# Mutations at the interface of a minibinder and a MarR family regulator

The starting design is a helical minibinder of 70 residues that lays its first helix and the following loop against a MarR family transcriptional regulator from Marinobacterium. All structures and outcomes here are computed rather than measured, with each effect judged at the predicted interface.

Target sequence: MQFDDCLFFHLTTAARCASRYWKQAVCDFGITGVQAMVLNVLHEQEGVSAASLGKKACLDSATLSGVLDRLERDRLLQRAPCSEDGRAIRVSLTPEGRELAARVHTRMEEANSTYSERLSTAELRQLQRLLTKLQ

Starting design: PKGFRGLTRSELLIAAMMLNLYAAAKDFEGDDLSPDRIVDMIARAFGGSPEMRRLARAARAQYEIEVANQ

Here is the predicted structure of the unmutated complex.
Amino acid sequence: MQFDDCLFFHLTTAARCASRYWKQAVCDFGITGVQAMVLNVLHEQEGVSAASLGKKACLDSATLSGVLDRLERDRLLQRAPCSEDGRAIRVSLTPEGRELAARVHTRMEEANSTYSERLSTAELRQLQRLLTKLQ
Amino acid sequence: PKGFRGLTRSELLIAAMMLNLYAAAKDFEGDDLSPDRIVDMIARAFGGSPEMRRLARAARAQYEIEVANQ
Repeated sequence: MQFDDCLFFHLTTAARCASRYWKQAVCDFGITGVQAMVLNVLHEQEGVSAASLGKKACLDSATLSGVLDRLERDRLLQRAPCSEDGRAIRVSLTPEGRELAARVHTRMEEANSTYSERLSTAELRQLQRLLTKLQ
Repeated sequence: PKGFRGLTRSELLIAAMMLNLYAAAKDFEGDDLSPDRIVDMIARAFGGSPEMRRLARAARAQYEIEVANQ
């Protein structure tokens, strides 16, 4: 099988390009792409359980725990027991974290728009449909 | 670390896909995941055999070579 005939090679190549683009979009904030994604989820919905946050960010529990540890160490978020379920951990942004998350959200929206300019609206819609069929 | 040096043609296709996955993980997760963890995840995704683990390590080594040359 030639490289050009391998769909998996093309998909992983595109993923590598996209990941580099997202890293570059947030690197001046001093955060990783995964940290930016977690902040963006919290920007849209604070006070979620750690379990829900992991699902929304598509992170396993070990990776999420490490990301949360670093963001909390940097005073961007805090974890607290949920008042209605003392075993659940709620994740909320600090004031500093809220400000950064809002800036990150805007930057990610801009980066997504700019990156997507490579495709027409019809092409983007079709690509999204086709990628869903391959899942 | 040899990177892709010494790989057969069939091994090179697999290692190139692993390199793409490794690079994507490094760019997205940075230092949040150790290189060893990323290598393990990729090798497992390809079946986890000793041969796949060897190729995943080669992909990491190739990534480090490419980064060093930038």

Along helix 1, binder L13, A16 and M17 meet a hydrophobic patch formed by target F3, F8 and F9. Binder N20 hydrogen-bonds to target T12 and T13, and binder D27 faces the basic target residues R20 and K23. Further along, binder F28, E29 and D32 gather around target V34. Helices 2 and 3 contribute more sparsely. Each round mutates the working design, the best one so far.

## Round 1: L to T at position 13

Binder L13, in helix 1, rests against target F3. Benchmarked against the working design, the variant ranks lower for predicted binding and is set aside. It has no reliable modelled placement, so any loss of hydrophobic contact is conjecture.

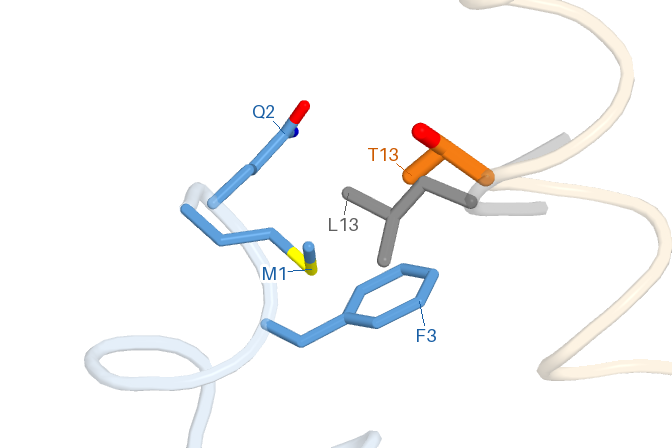
L to T at position 13, with the old side chain in gray, the new in orange, and target M1, Q2 and F3 in blue. The close-ups each come from a single predicted structure, whose polar contacts are dashed; a bond that most other predictions lack is treated as absent in the text.

## Round 2: L to F at position 21

Binder L21, also in helix 1, touches target T12. If the binder takes on F here, its engagement will likely be impaired, so L21 stays. The rigid ring may fit poorly, but the model is too uncertain to show this.

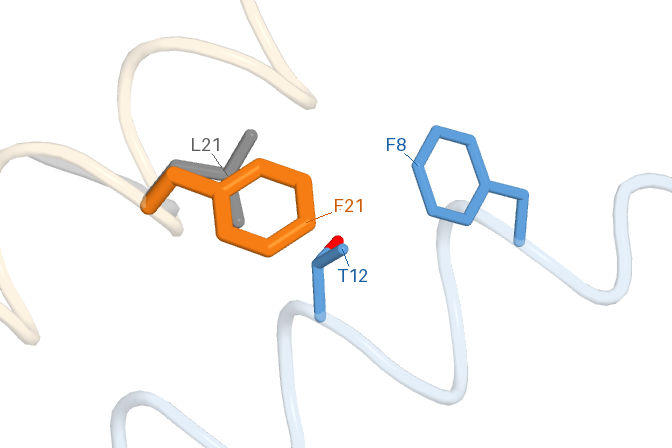
L to F at position 21, beside target F8 and T12.

## Round 3: L to I at position 13 and R to F at position 37

Binder L13 contacts target F3, while binder R37, in helix 2, forms a salt bridge with target D60. The pair makes for a worse predicted binder and is dropped. F cannot form that bridge, but without a dependable pose or separate trials, neither mutation can be blamed.

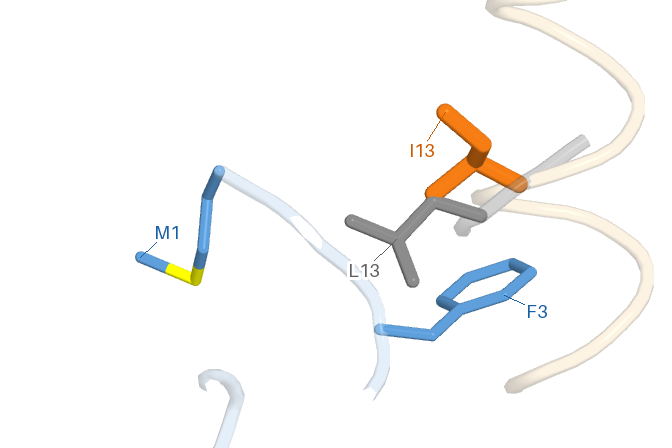
L to I at position 13, near target M1 and F3.

## Round 4: F to K at position 28 and E to Q at position 29

At the end of helix 1, binder F28 lies against target G33, V34 and M37, with backbone hydrogen bonds to G33 and V34. Binder E29 also touches target V34. The variant ranks below the working design for predicted binding and is discarded. Its placement is unresolved, though a charged K plausibly suits this nonpolar surface poorly.

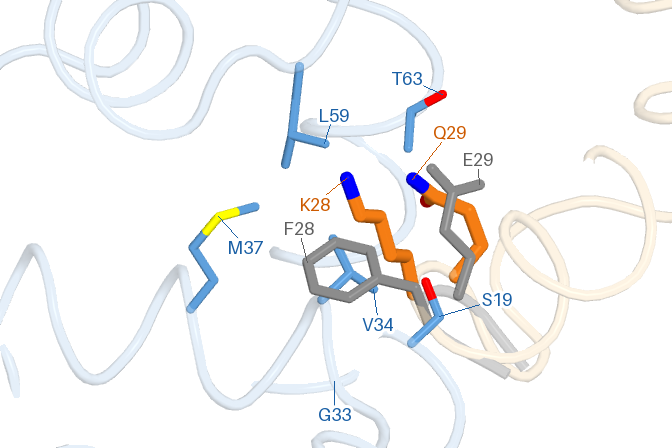
F to K at position 28 and E to Q at position 29, laid onto the earlier pose near target G33, V34, M37 and L59.

## Round 5: F to L at position 28 and D to S at position 32

Binder F28 covers target G33, V34 and M37. In the loop, binder D32 hydrogen-bonds to target T32 and Q35 and forms a salt bridge with target R70. With both mutations, engagement will likely be impaired, and neither is kept. No trustworthy complex emerges to explain why.

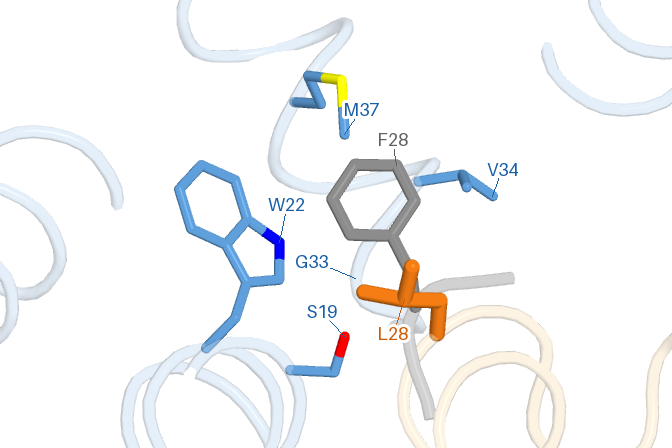
F to L at position 28, among target W22, G33, V34 and M37.

## Round 6: L to I at position 19 and R to P at position 37

Binder L19, in helix 1, only grazes target R16, and binder R37 pairs with target D60. These mutations make for a worse predicted binder and are dropped. The pose is uncertain, although P removes the charge and could distort helix 2.

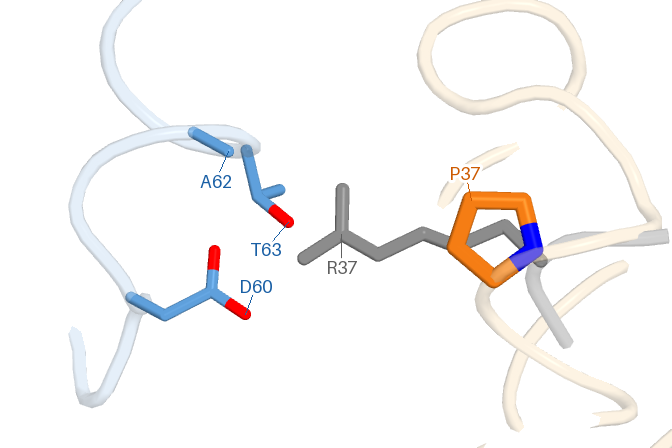
R to P at position 37, near target D60, A62 and T63.

## Round 7: A to G at position 24 and R to P at position 37

Binder A24, in helix 1, lightly brushes target A15, R16 and S19, while binder R37 bridges to target D60. Against the working design, the variant ranks lower for predicted binding and is set aside. Both G and P tend to destabilize helices, a possible cause that the unsettled model cannot confirm.

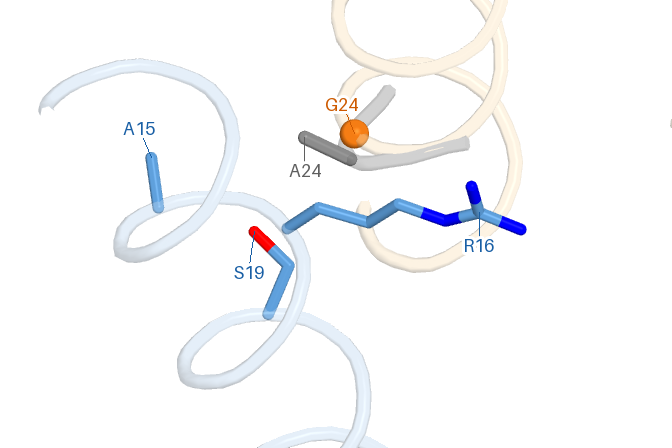
A to G at position 24, facing target A15, R16 and S19.

## Round 8: F to V at position 28 and D to H at position 32

Binder F28 sits on target G33, V34 and M37, and binder D32 makes polar contacts with target T32, Q35 and R70. If the binder takes on both mutations, its engagement will likely be roughly preserved. The working design stays as it is. With no reliable pose, the difference from round 5 goes unexplained.

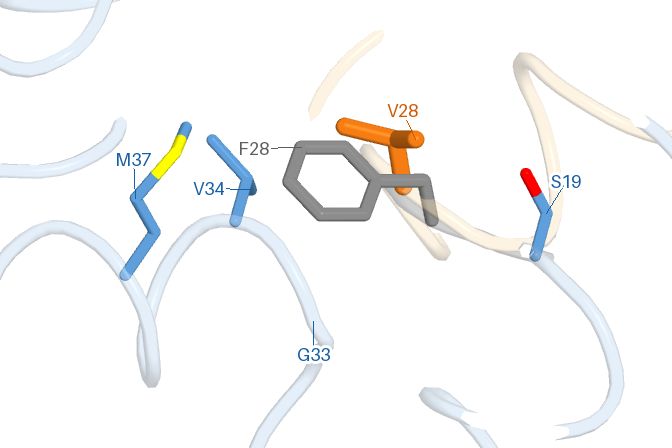
F to V at position 28, laid onto the earlier pose beside target S19, G33, V34 and M37.

## Round 9: E to Y at position 29

Binder E29 leans on target V34. This mutation makes for a far better predicted binder, which becomes the working design. Binder Y29 keeps that contact and also reaches target L59. An aromatic ring probably covers these nonpolar side chains better than a carboxylate, which is costly to withdraw from water.

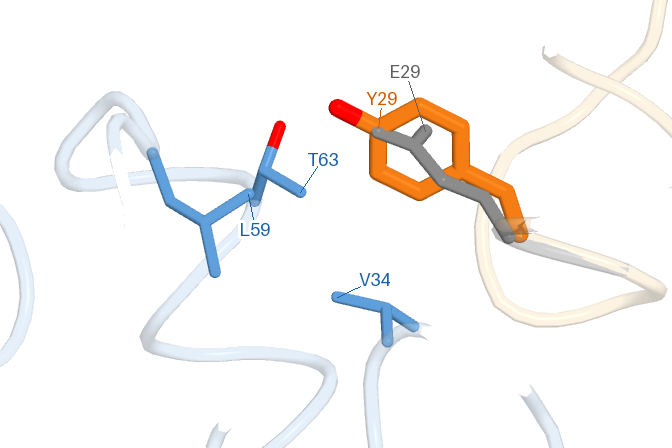
E to Y at position 29, with target V34, L59 and T63.

## Round 10: L to W at position 13 and N to T at position 20

Binder L13 now touches target F3 and F9, and binder N20 hydrogen-bonds to target T12, T13 and R16. The variant ranks far below the working design for predicted binding and is discarded. It cannot be placed with confidence. W may crowd the patch, or the shorter T may miss the hydrogen bonds.

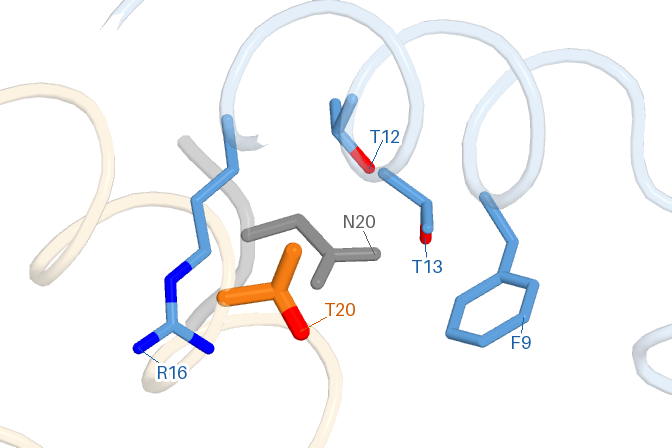
N to T at position 20, near target F9, T12, T13 and R16.

## Round 11: F to L at position 28 and Y to L at position 29

Binder F28 meets target G33, V34 and M37, while binder Y29 spans target V34 and L59. With L at both positions, engagement will likely be impaired, so the rings stay. Binder L28 touches target S19 and makes backbone hydrogen bonds, but loses the former packing. Binder L29 no longer reaches target L59, and binder D32 loses target V34. Reduced nonpolar coverage is the likely cost.

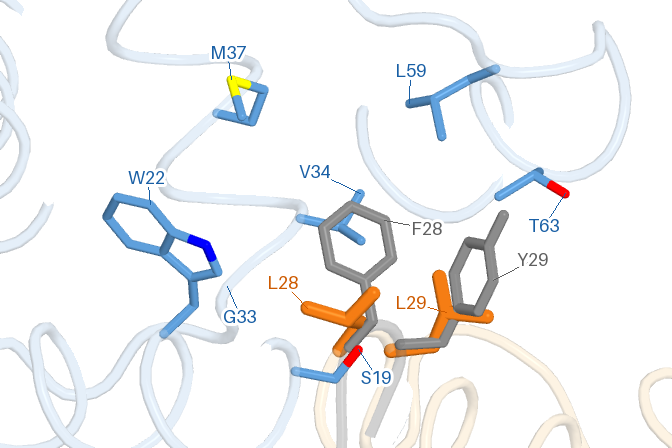
F to L at position 28 and Y to L at position 29, around target S19, V34, M37 and L59.

## Round 12: D to Y at position 31 and Q to E at position 62

Binder D31, in the loop, scarcely reaches target T32 and R70, and binder Q62, in helix 3, has no lasting target contact. The pair makes for a better predicted binder, and both are carried forward. Binder Y31 lies against target T32 and R70 and hydrogen-bonds to target Q35, while binder F28 gains target W22. Binder E62 remains unengaged. The contacts suggest a benefit from Y, which offers both a broad face and a polar group, but its effect is not isolated.

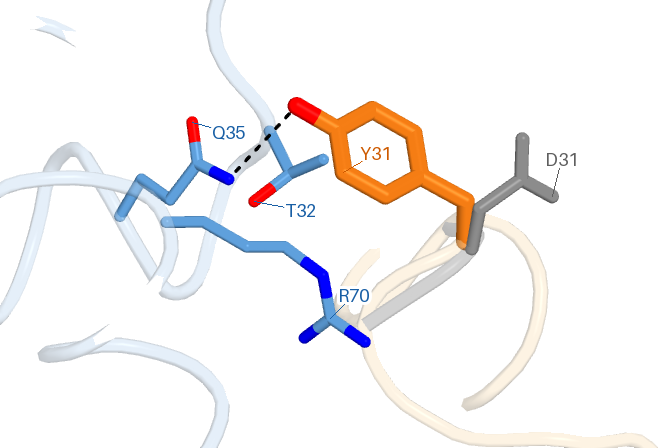
D to Y at position 31, with target T32, Q35 and R70.

## Round 13: L to F at position 13

Binder L13 now rests on target F3 and C6. Benchmarked against the working design, the variant ranks lower for predicted binding, and L13 is retained. Binder F13 keeps both contacts and adds target M1, but binder A16 loses target F9. The ring may shift the helix on the patch, offsetting its added reach.

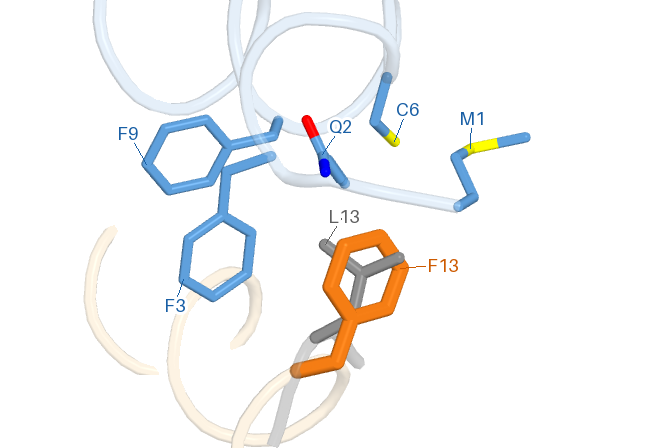
L to F at position 13, among target M1, F3, C6 and F9.

## Round 14: D to Y at position 27 and D to E at position 40

Binder D27 contacts target S19 and forms salt bridges with target R20 and K23. Binder D40, in helix 2, has no consistent target partner. With these mutations, engagement will likely be enhanced, and both enter the working design. Binder Y27 gives up the bridges but touches the same residues, while binder E40 gains no regular contact. A ring along the long R and K side chains may be worth more than exposed charge pairs, though E40 could also contribute by favoring the helix.

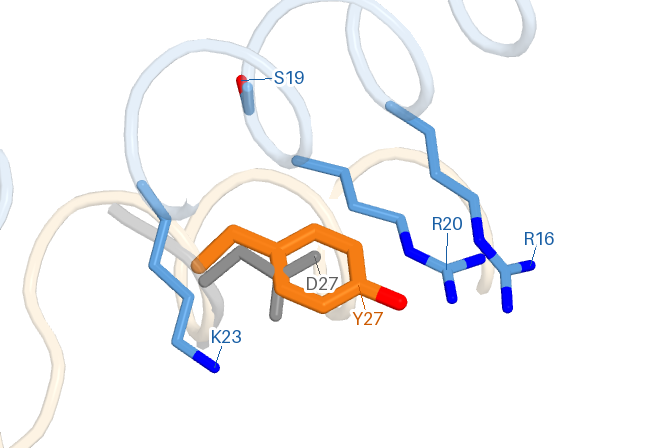
D to Y at position 27, beside target R16, S19, R20 and K23.

## Round 15: A to K at position 16

Binder A16, in helix 1, nestles against target F3 and F9. The mutation makes for a worse predicted binder and is dropped. Binder K16 retains only target F3, and binder L13 loses target C6. A long, charged side chain probably fits poorly in this close hydrophobic contact.

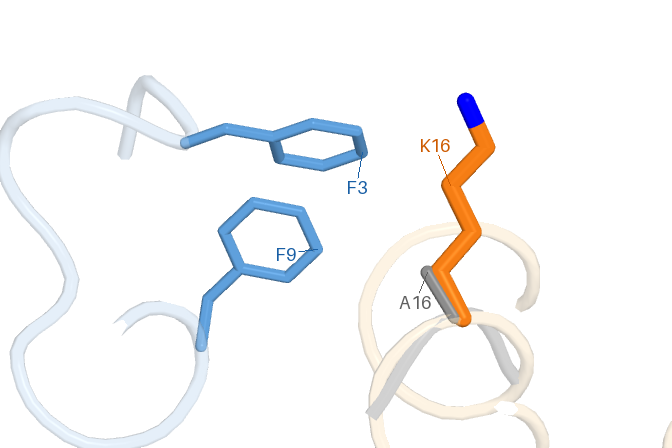
A to K at position 16, against target F3 and F9.

## Round 16: L to V at position 13 and Y to G at position 27

Binder L13 touches target F3 and C6, and binder Y27 covers target S19, R20 and K23. The variant ranks far lower than the working design for predicted binding and is discarded. Binder V13 keeps only target F3, binder G27 hardly meets the target, and binder A16 loses target F9. New contacts, from binder A24 to target S19 and from binder F46 to target F8, apparently cannot make up for the lost packing.

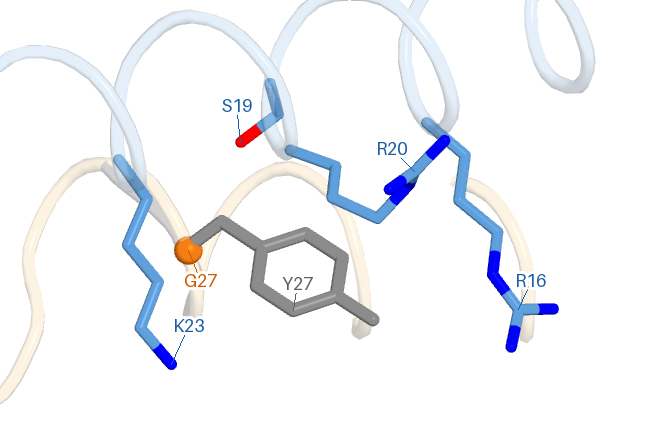
Y to G at position 27, near target R16, S19, R20 and K23.

## Round 17: L to I at position 21 and Y to I at position 27

Binder L21 meets target T12, and binder Y27 lies along target S19, R20 and K23. With I at both positions, engagement will likely be greatly impaired, and neither is kept. Both retain their partners, although binder N20 stops packing against target R16. The contacts do little to explain so large a decline, but β-branched side chains may strain helix 1.

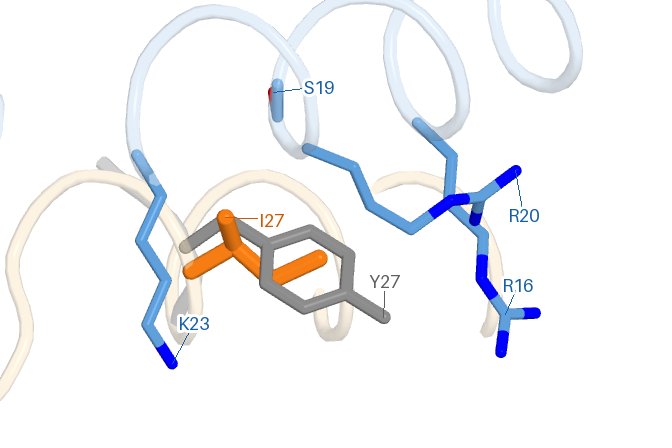
Y to I at position 27, facing target R16, S19, R20 and K23.

## The final design and what the target favors

The best design overall comes from round 14. It carries Y27, Y29, Y31, E40 and E62, ranks far above the start for predicted binding, and has a confidently modelled interface.

Final design: PKGFRGLTRSELLIAAMMLNLYAAAKYFYGYDLSPDRIVEMIARAFGGSPEMRRLARAARAEYEIEVANQ

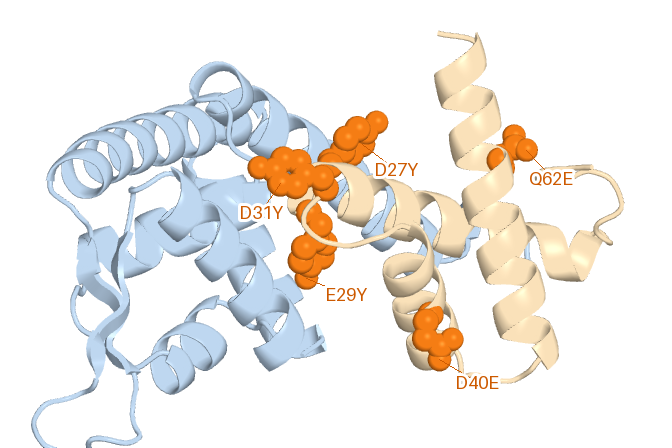
The final complex, with the target in pale blue, the binder in pale orange, and side chains that differ from the start as orange spheres.

The predictions favor aromatic side chains where helix 1 meets the loop. Binder Y29, over target V34 and L59, has the clearest support because it is introduced alone. Binder Y27, along target R20 and K23, and binder Y31, beside target T32, Q35 and R70, each arrive with a second mutation. Binder F28 supplies packing and backbone hydrogen bonds, and binder D32 supplies polar contacts including a salt bridge with target R70, although round 8 cautions against calling either indispensable.

At the target's F3, F8 and F9 patch, the predictions favor a close nonpolar fit: L over T or F at binder position 13, and A over K at position 16, alongside the unvaried M17. Polar N20 and nonpolar L21 hold the binder's middle stretch against target T12. Changes to avoid are resizing position 13, adding a long charged side chain at 16, and placing F at 21. On the weaker evidence of paired mutations, the predictions also disfavor removing the rings at 27 and 29 or putting G or P into the helices.